# Reading a nanobody interface with S23 ribosomal protein

The starting design is a nanobody (VHH) set against a largely helical patch of bacterial S23 ribosomal protein. All structures and binding effects here are computed, and none has been tested experimentally. Numbering is sequential along each chain, with no antibody scheme.

Target: MESYKELMVWQKAIELVVKVYQITKTFPQQERYALTSQIQRAVTSIPANIAEGWGRGSTKEYIHHLKISRGSLMELETHLIVAQRLQYILNLESLKLIQQEIEVIGKMLNKLIISLEKRI

Starting design: QVQLVESGGGSVQAGGSLRLSCAASGRTFSNYAMAWFRQAPGKERENVAVISFSGDSTYYAESVKGRFTISRDNAKNTVYLQMNSLKPEDTAVYYCAAGLPAWLSSFSPDDVDYWGQGTQVTVSS

The two are predicted to dock like this:
């Protein structure tokens, strides 16, 4: 347990970032600074806040950043639903796998938050 | 839902080898860390080996380091435990497990979401 990089949730979140960037490649160019930008900001925020919370050095600050990551995960899910309804997502099987990974990451964040809250 | 089915158990003389397999069914296999646990009679179930969802990282109990190797094939939804240089102390029921631990090194029974039925390994002297 030498670094936030050993956290399973961080590793999974990094994989999610890559997959989400790939599916946004087919979005209309008019969304570049709108929905595409919002999706990419939300998904990158997830592993970034896990890492930032680790670096802060207090349990309360760590919990706070993990909750920010959880919020960004829900924001990402909402944006992907919008993108799907706008018919921007061509590979629906990839979307389904992404939605399963979002669920898994949410469970991992909740478990970690609960575990840390027992220390306060 | 994930269902886990172990195979490859049996009896072997000390110094021998066995390979356990665990076939997983379900759509989320690649999203779980996988582990082998074992339980000897009268003992608590203990973690033996763990592998990350990608297979890039592993963790081994000290008692099996250098003798056991965990691996996974996500295309086949299968996890393996190669057991070499077996000792009578390795005699136990071995369980395949899937879960979402915070760390590979702290994967305890409380982190397990799905258990297999177990397979008996008996090492005679």
């Amino acid at each position: 347990m030498e670094s936030y990089k050993e956290l399973m949730v961080w590793q999974k979140a990094i994989e999610l970032v890559v997959k989400v960037y790939q599916i946004t490649k087919t979005f209309p160019q008019q969304e570049r600074y709108a929905l595409t930008s919002q999706i990419q900001r939300a998904v990158t925020s997830i592993p970034a806040n896990i890492a930032e919370g680790w670096g802060r050095g207090s349990t309360k600050e760590y919990i706070h950043h993990l909750k920010i990551s959880r919020g960004s995960l829900m924001e990402l899910e909402t944006h992907l639903i919008v993108a799907q309804r706008l018919q921007y997502i061509l590979n629906l099987e990839s979307l389904k796998l992404i939605q399963q990974e979002i669920e898994v990451i949410g469970k991992m964040l909740n478990k970690l938050i609960i575990s840390l809250e027992k220390r306060i | 839902q994930v269902q886990l089915v172990e195979s490859g158990g049996g009896s072997v003389q000390a110094g021998g080898s066995l390979r356990l397999s665990c076939a997983a069914s379900g759509r989320t296999f690649s999203n779980y860390a996988m582990a082998w646990f074992r339980q000897a009679p009268g003992k608590e179930r203990e973690n033996v080996a763990v592998i990350s969802f990608s297979g890039d990282s592993t963790y081994y109990a000290e008692s099996v380091k250098g003798r056991f190797t965990i691996s996974r094939d996500n295309a086949k939804n299968t996890v393996y435990l190669q057991m070499n240089s077996l000792k009578p102390e390795d005699t136990a029921v071995y369980y395949c497990a899937a879960g979402l631990p915070a760390w590979l090194s702290s994967f305890s029974p409380d982190d397990v979401d799905y258990w297999g039925q177990g397979t008996q390994v008996t090492v005679s002297s």

In the binder's CDR1, Arg27 forms a salt bridge with target Glu93, near the like-charged Lys96, and Asn31 hydrogen-bonds to target Lys12. From CDR2, Phe53 leans on target Met8 and Lys12. In CDR3, Leu100 rests against target Val104, Lys107 and Met108, while Ala102, Trp103 and Leu104 meet the target's N-terminal stretch and Asp113 pairs with target Lys111. Every substitution is in the binder, and each mutant is compared with the baseline, the best design so far.

1. The p.Ser52Arg+p.Leu100Val mutant is predicted to bind far less tightly than the baseline, and is dropped. Originally, Ser52 grazes target Met8 and Leu100 covers target Val104, Lys107 and Met108. The mutant has no reliable modelled placement, so contacts cannot say which substitution is responsible.

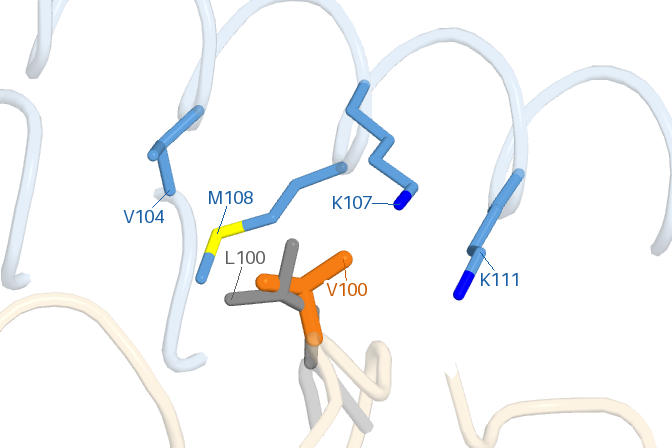
Position 100 in p.Leu100Val, with the old side chain gray, the new one orange, and target Val104, Lys107, Met108 and Lys111 blue. Here and below, any dashes link polar atoms that lie close in one sampled model; some don't hold up in repeat predictions, and the text doesn't count them.

2. The binder is changed by p.Ala102Leu+p.Trp103Tyr, and predicted binding improves. Leu102 keeps alanine's backbone hydrogen bond with target Met8 and reaches target Leu112, plausibly adding hydrophobic burial. Tyr103 gives up tryptophan's contacts with target Met1 and Trp54, stays against Glu6 and Leu7, and hydrogen-bonds to Glu2. The pair enters the baseline.

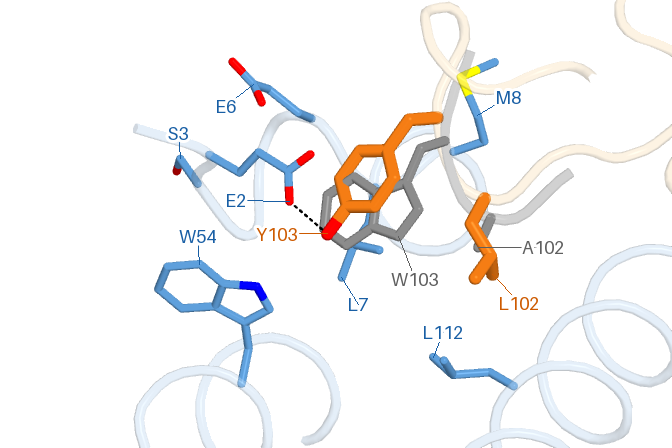
The p.Ala102Leu+p.Trp103Tyr sites with target Glu2, Glu6, Leu7, Met8 and Leu112.

3. In CDR2 and CDR3, p.Ser54Tyr+p.Leu102Val has a roughly neutral predicted influence, so the baseline stands. Tyr54 reaches target Glu15, where serine had no lasting contact, but binder Tyr103 loses its bond to target Glu2. Val102 preserves leucine's contacts with target Met8 and Leu112, suggesting that a smaller hydrophobe can serve.

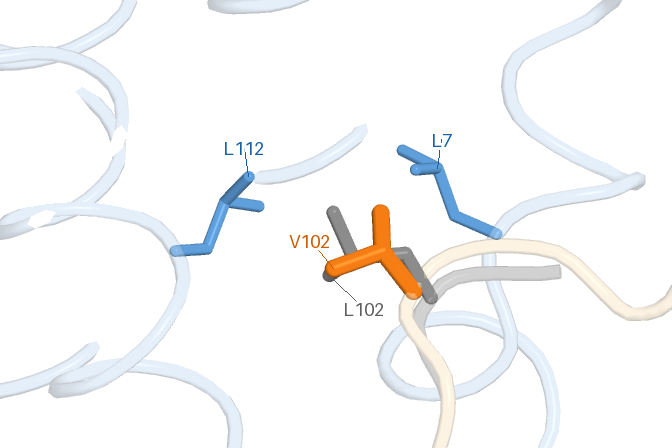
The p.Leu102Val site with target Leu7 and Leu112.

4. The CDR2 pair p.Ser52Trp+p.Phe53Tyr weakens predicted binding and is set aside. Trp52 presses on target Met8, which serine only brushed, while Tyr53 keeps target Lys12 but loses phenylalanine's contacts with Met8 and Met108. Binder Arg27 gains a salt bridge to target Glu103, though near the positive Lys107, and binder Tyr103 loses its hydrogen bond. The tryptophan may crowd its neighbor.

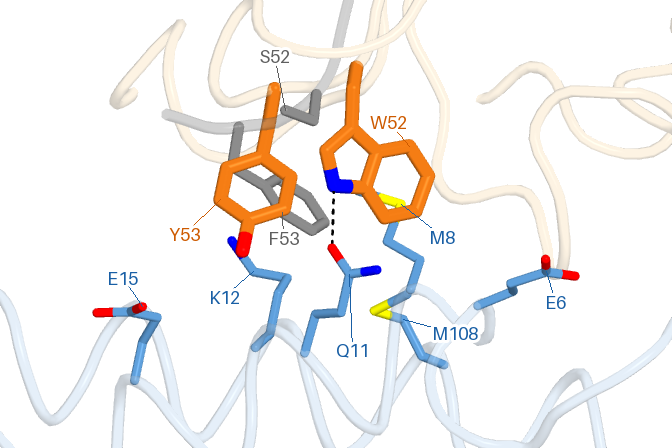
The p.Ser52Trp+p.Phe53Tyr sites with target Met8, Lys12 and Met108.

5. For p.Ser105Arg, the computed verdict is beneficial. Serine has no stable partner at this CDR3 position, whereas arginine forms salt bridges with target Glu2 and Glu6. Binder Tyr103 loses its bond to that same Glu2, and binder Ser30 gains a backbone hydrogen bond to target Lys12. Matching the acidic patch is the likely benefit, and Arg105 joins the baseline.

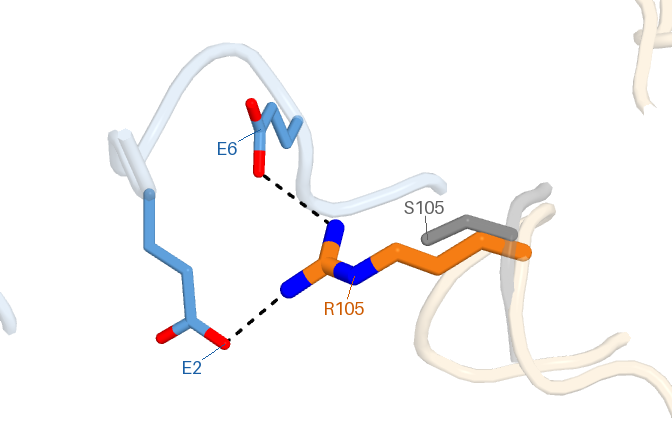
The p.Ser105Arg site with target Glu2 and Glu6.

6. Introducing p.Asn31Tyr lowers predicted affinity, so asparagine stays. Tyrosine keeps the contact with target Val104 and adds Gln100, but loses the hydrogen bond to Lys12. A large ring may fit poorly at this CDR1 position.

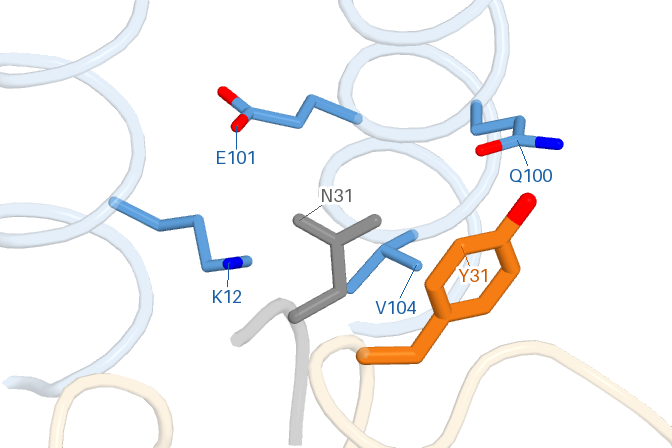
The p.Asn31Tyr site with target Lys12, Gln100 and Val104.

7. The p.Arg27Thr+p.Thr28Ala mutant is expected to bind about as tightly as the baseline, which is retained. Arginine's salt bridge to target Glu103 disappears, and both new residues merely skim target Gln100, as Thr28 did. That bridge apparently contributes little.

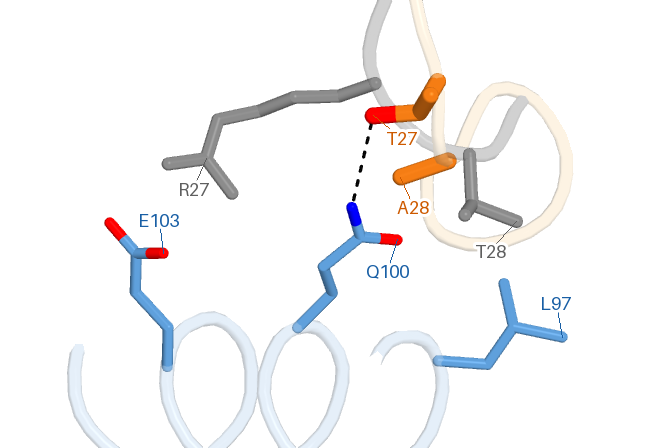
The p.Arg27Thr+p.Thr28Ala sites with target Gln100 and Glu103.

8. With p.Ser30Asp+p.Phe53Gln, predicted binding is impaired, and neither substitution is kept. Asp30 loses serine's backbone hydrogen bond to target Lys12 and forms no salt bridge in exchange. Gln53 still meets target Lys12 but leaves Met8 and Met108. Binder Leu100 and Asp111 also lose their bonds to target Lys111, so the cost may be widely spread.

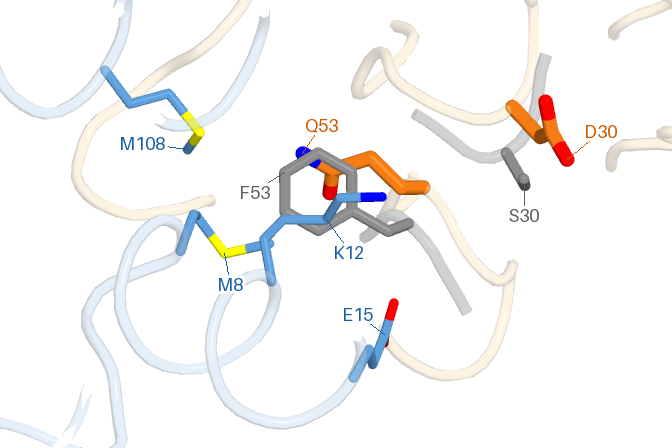
The p.Ser30Asp+p.Phe53Gln sites with target Met8, Lys12 and Met108.

9. Across CDR1 and CDR2, p.Asn31Leu+p.Phe53His is predicted to favor binding. Leu31 bonds to target Lys12 through its backbone and extends asparagine's Val104 contact to Gln100 and Glu101, while binder Ser30 loses its backbone bond. His53 leaves the target methionines, as tyrosine and glutamine did, but stays against Lys12 and hydrogen-bonds to Glu15. Broader packing, the new polar partner or both could explain the gain. The pair joins the baseline.

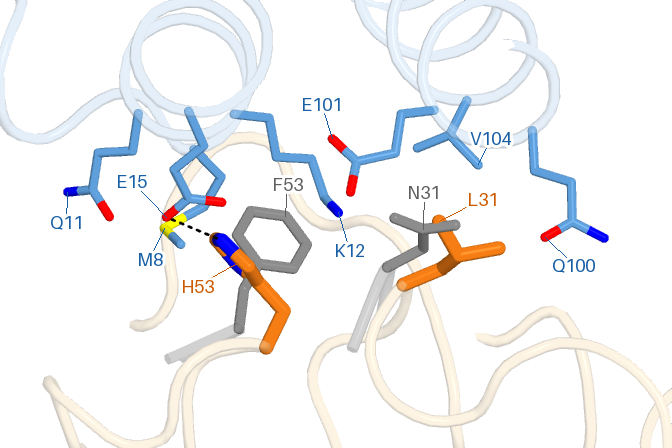
The p.Asn31Leu+p.Phe53His sites with target Lys12, Glu15, Gln100, Glu101 and Val104.

10. The CDR3 pair p.Leu100Ile+p.Leu102Gln weakens modelled binding and is discarded. Ile100 still meets target Val104 and Met108 but loses the backbone hydrogen bond to Lys111. Gln102 keeps target Met8 and Leu112 and bonds to the Met108 backbone, yet no longer lies against Lys111. Branching near the backbone at 100, or polarity at 102, may be the problem.

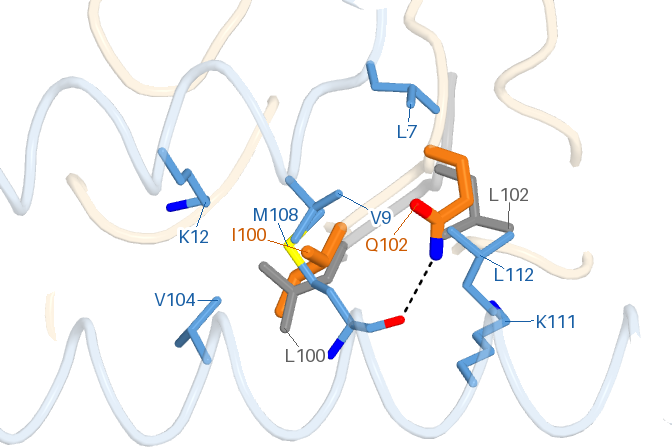
The p.Leu100Ile+p.Leu102Gln sites with target Val104, Met108, Lys111 and Leu112.

11. For p.Ser54Gly+p.Leu100Pro, the computed verdict is strongly detrimental, and the baseline holds. Glycine gives up only a faint contact with target Glu15. Proline keeps target Met108 and the backbone bond to Lys111 but loses Val104. Either residue could also disturb its loop, glycine by loosening it and proline by constraining it.

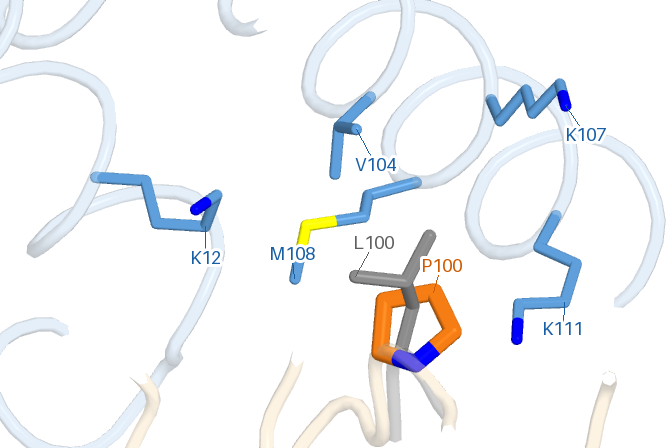
The p.Leu100Pro site with target Val104, Met108 and Lys111.

12. Introducing p.Leu100Val+p.Pro101Ile sharply reduces predicted affinity, so neither is adopted. Val100 retains leucine's partners and adds target Lys107, Ile101 stays as peripheral as proline, and binder Leu102 gains target Met108. These contacts do not explain the drop; altered CDR3 shape is one possibility.

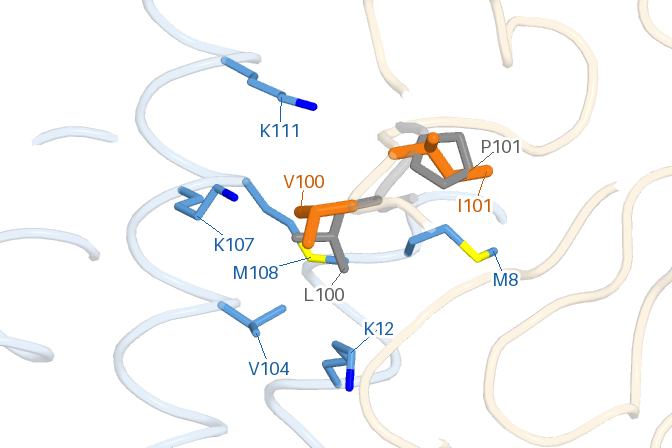
The p.Leu100Val+p.Pro101Ile sites with target Met8, Val104, Lys107 and Met108.

13. The p.Leu104Tyr+p.Arg105Asn mutant is predicted to bind less tightly than the baseline, and is dropped. Tyr104 meets target Met8 as leucine did, and binder Ala33, His53 and Pro101 also close in on it. Neutral Asn105, however, loses the salt bridges to target Glu2 and Glu6. That is the likelier cost, given arginine's effect on its own.

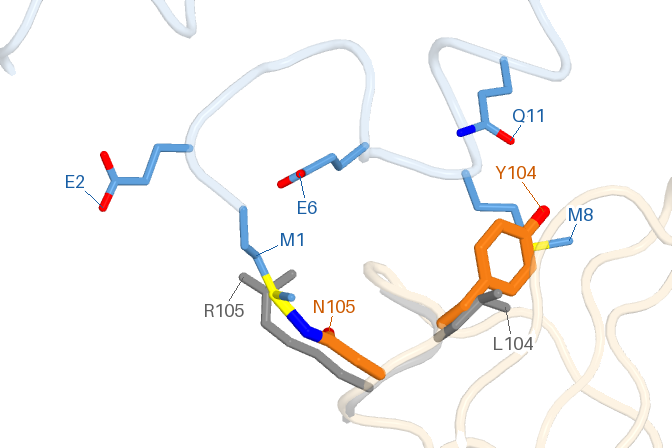
The p.Leu104Tyr+p.Arg105Asn sites with target Glu2, Glu6 and Met8.

14. The binder is changed by p.Ser57Met, and predicted binding suffers. Serine has no regular partner at this CDR2 position, and methionine only grazes target Gln11. Binder Leu104 leaves target Met8 as binder Ala33, His53 and Pro101 settle against it. These shifts offer no clear explanation, and serine stays.

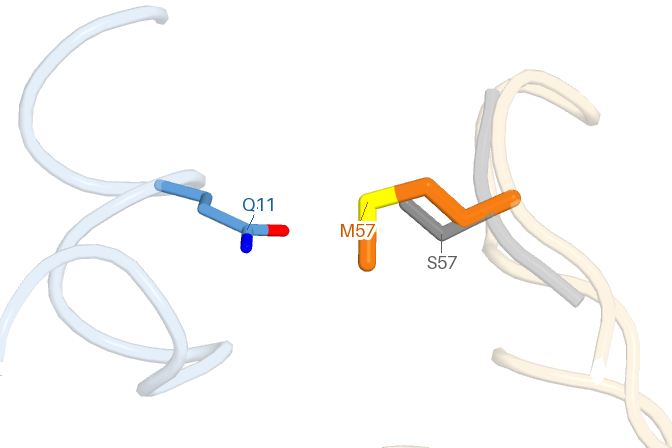
The p.Ser57Met site with target Gln11.

15. In CDR1 and CDR2, p.Leu31Trp+p.Ser52Ile is predicted to disfavor binding strongly, and is rejected. Trp31 keeps the backbone bond to target Lys12 but loses Glu101, and binder Arg27 and Thr28 lose their bonds to target Glu103 and Gln100. Ile52 moves against target Met8, while binder Leu104 leaves it. Extra bulk at either position may displace the loops.

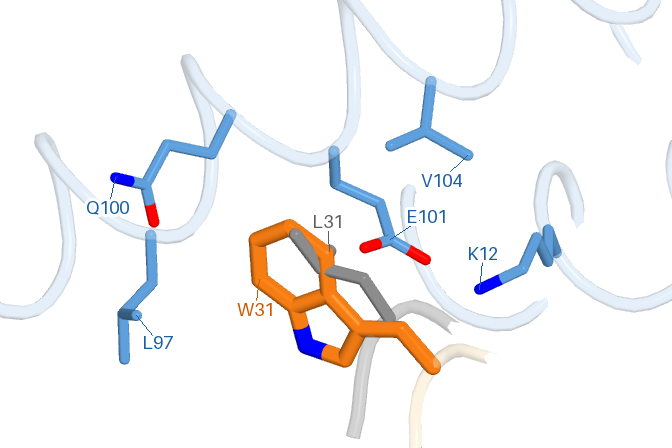
The p.Leu31Trp site with target Lys12, Gln100, Glu101 and Val104.

16. The CDR3 pair p.Tyr103Met+p.Asp113Trp greatly weakens predicted binding and is not kept. Met103 holds target Leu7 but loses Glu6. Trp113 reaches target Lys107, whereas aspartate has no persistent contact in this baseline. Binder Leu100 loses its bond to target Lys111, and binder Leu104 leaves target Met8. Losing the ring at 103 may contribute, though the tryptophan could too.

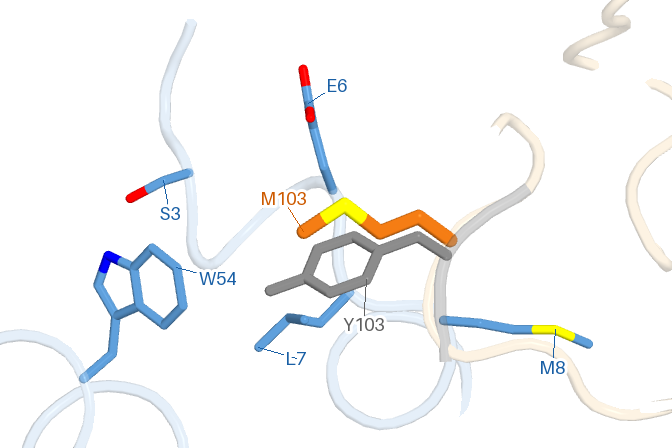
The p.Tyr103Met site with target Glu6, Leu7 and Trp54.

17. For p.Thr28Val+p.Tyr103Arg, the computed verdict is detrimental, leaving the baseline in place. Valine lacks the hydroxyl for threonine's hydrogen bond to target Gln100. Arg103 keeps target Leu7 but loses Glu6 and forms no salt bridge, suggesting that positive charge helps only when suitably placed.

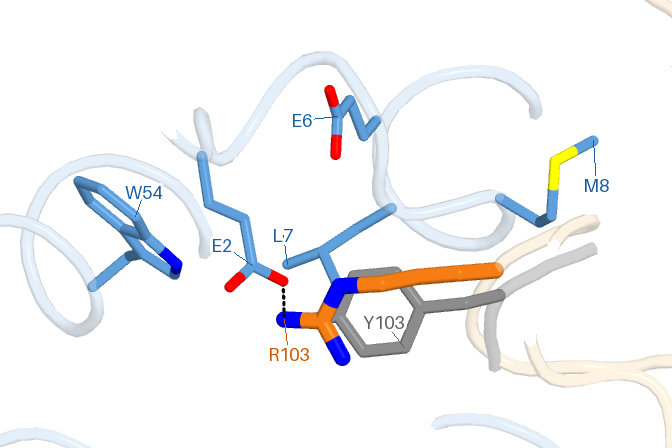
The p.Tyr103Arg site with target Glu2, Glu6 and Leu7.

18. Introducing p.Leu31Tyr+p.Ser54Met greatly lowers predicted affinity, and the pair is dropped. Tyr31 adds hydrogen bonds to target Gln100 and the Leu97 backbone but loses Val104. Met54, like serine, just brushes target Glu15, and binder Leu104 leaves target Met8. The added bonds bring no net benefit, consistent with large rings fitting poorly at 31.

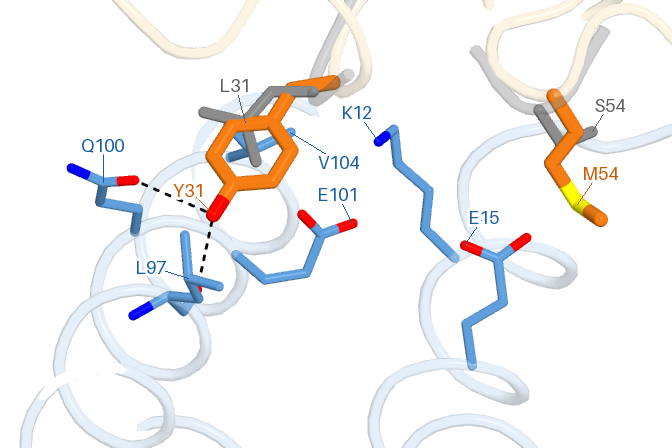
The p.Leu31Tyr+p.Ser54Met sites with target Glu15, Leu97, Gln100 and Val104.

The best design overall is mutant 9, carrying p.Asn31Leu+p.Phe53His+p.Ala102Leu+p.Trp103Tyr+p.Ser105Arg. It has a confidently modelled interface and is predicted to bind far better than the start.

Final design: QVQLVESGGGSVQAGGSLRLSCAASGRTFSLYAMAWFRQAPGKERENVAVISHSGDSTYYAESVKGRFTISRDNAKNTVYLQMNSLKPEDTAVYYCAAGLPLYLRSFSPDDVDYWGQGTQVTVSS

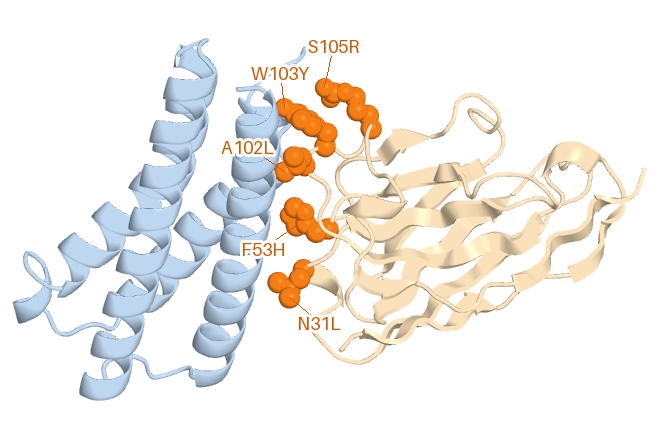
The final complex, with the target pale blue, the binder pale orange, and side chains that differ from the start as orange spheres.

For this target, the predictions favor an interface centered on CDR3. They favor leucine at binder position 100 against target Val104 and Met108, leucine or valine at 102 beside target Leu112 with its backbone bonded to Met8, and tyrosine at 103 over target Glu6 and Leu7. Arginine at 105, facing target Glu2 and Glu6, is the one gain shown by a lone substitution. Binder Leu104 and Asp111 complete the loop's contacts, at target Met8 and Lys111 respectively.

In the other loops, the predictions favor leucine at 31 against target Val104, together with histidine at 53 beside target Lys12 and Glu15. They argue against large aromatics at 31, methionine at 57, enlarging Ser52, replacing Leu100 and removing the ring at 103, although the last three were tested only alongside other substitutions.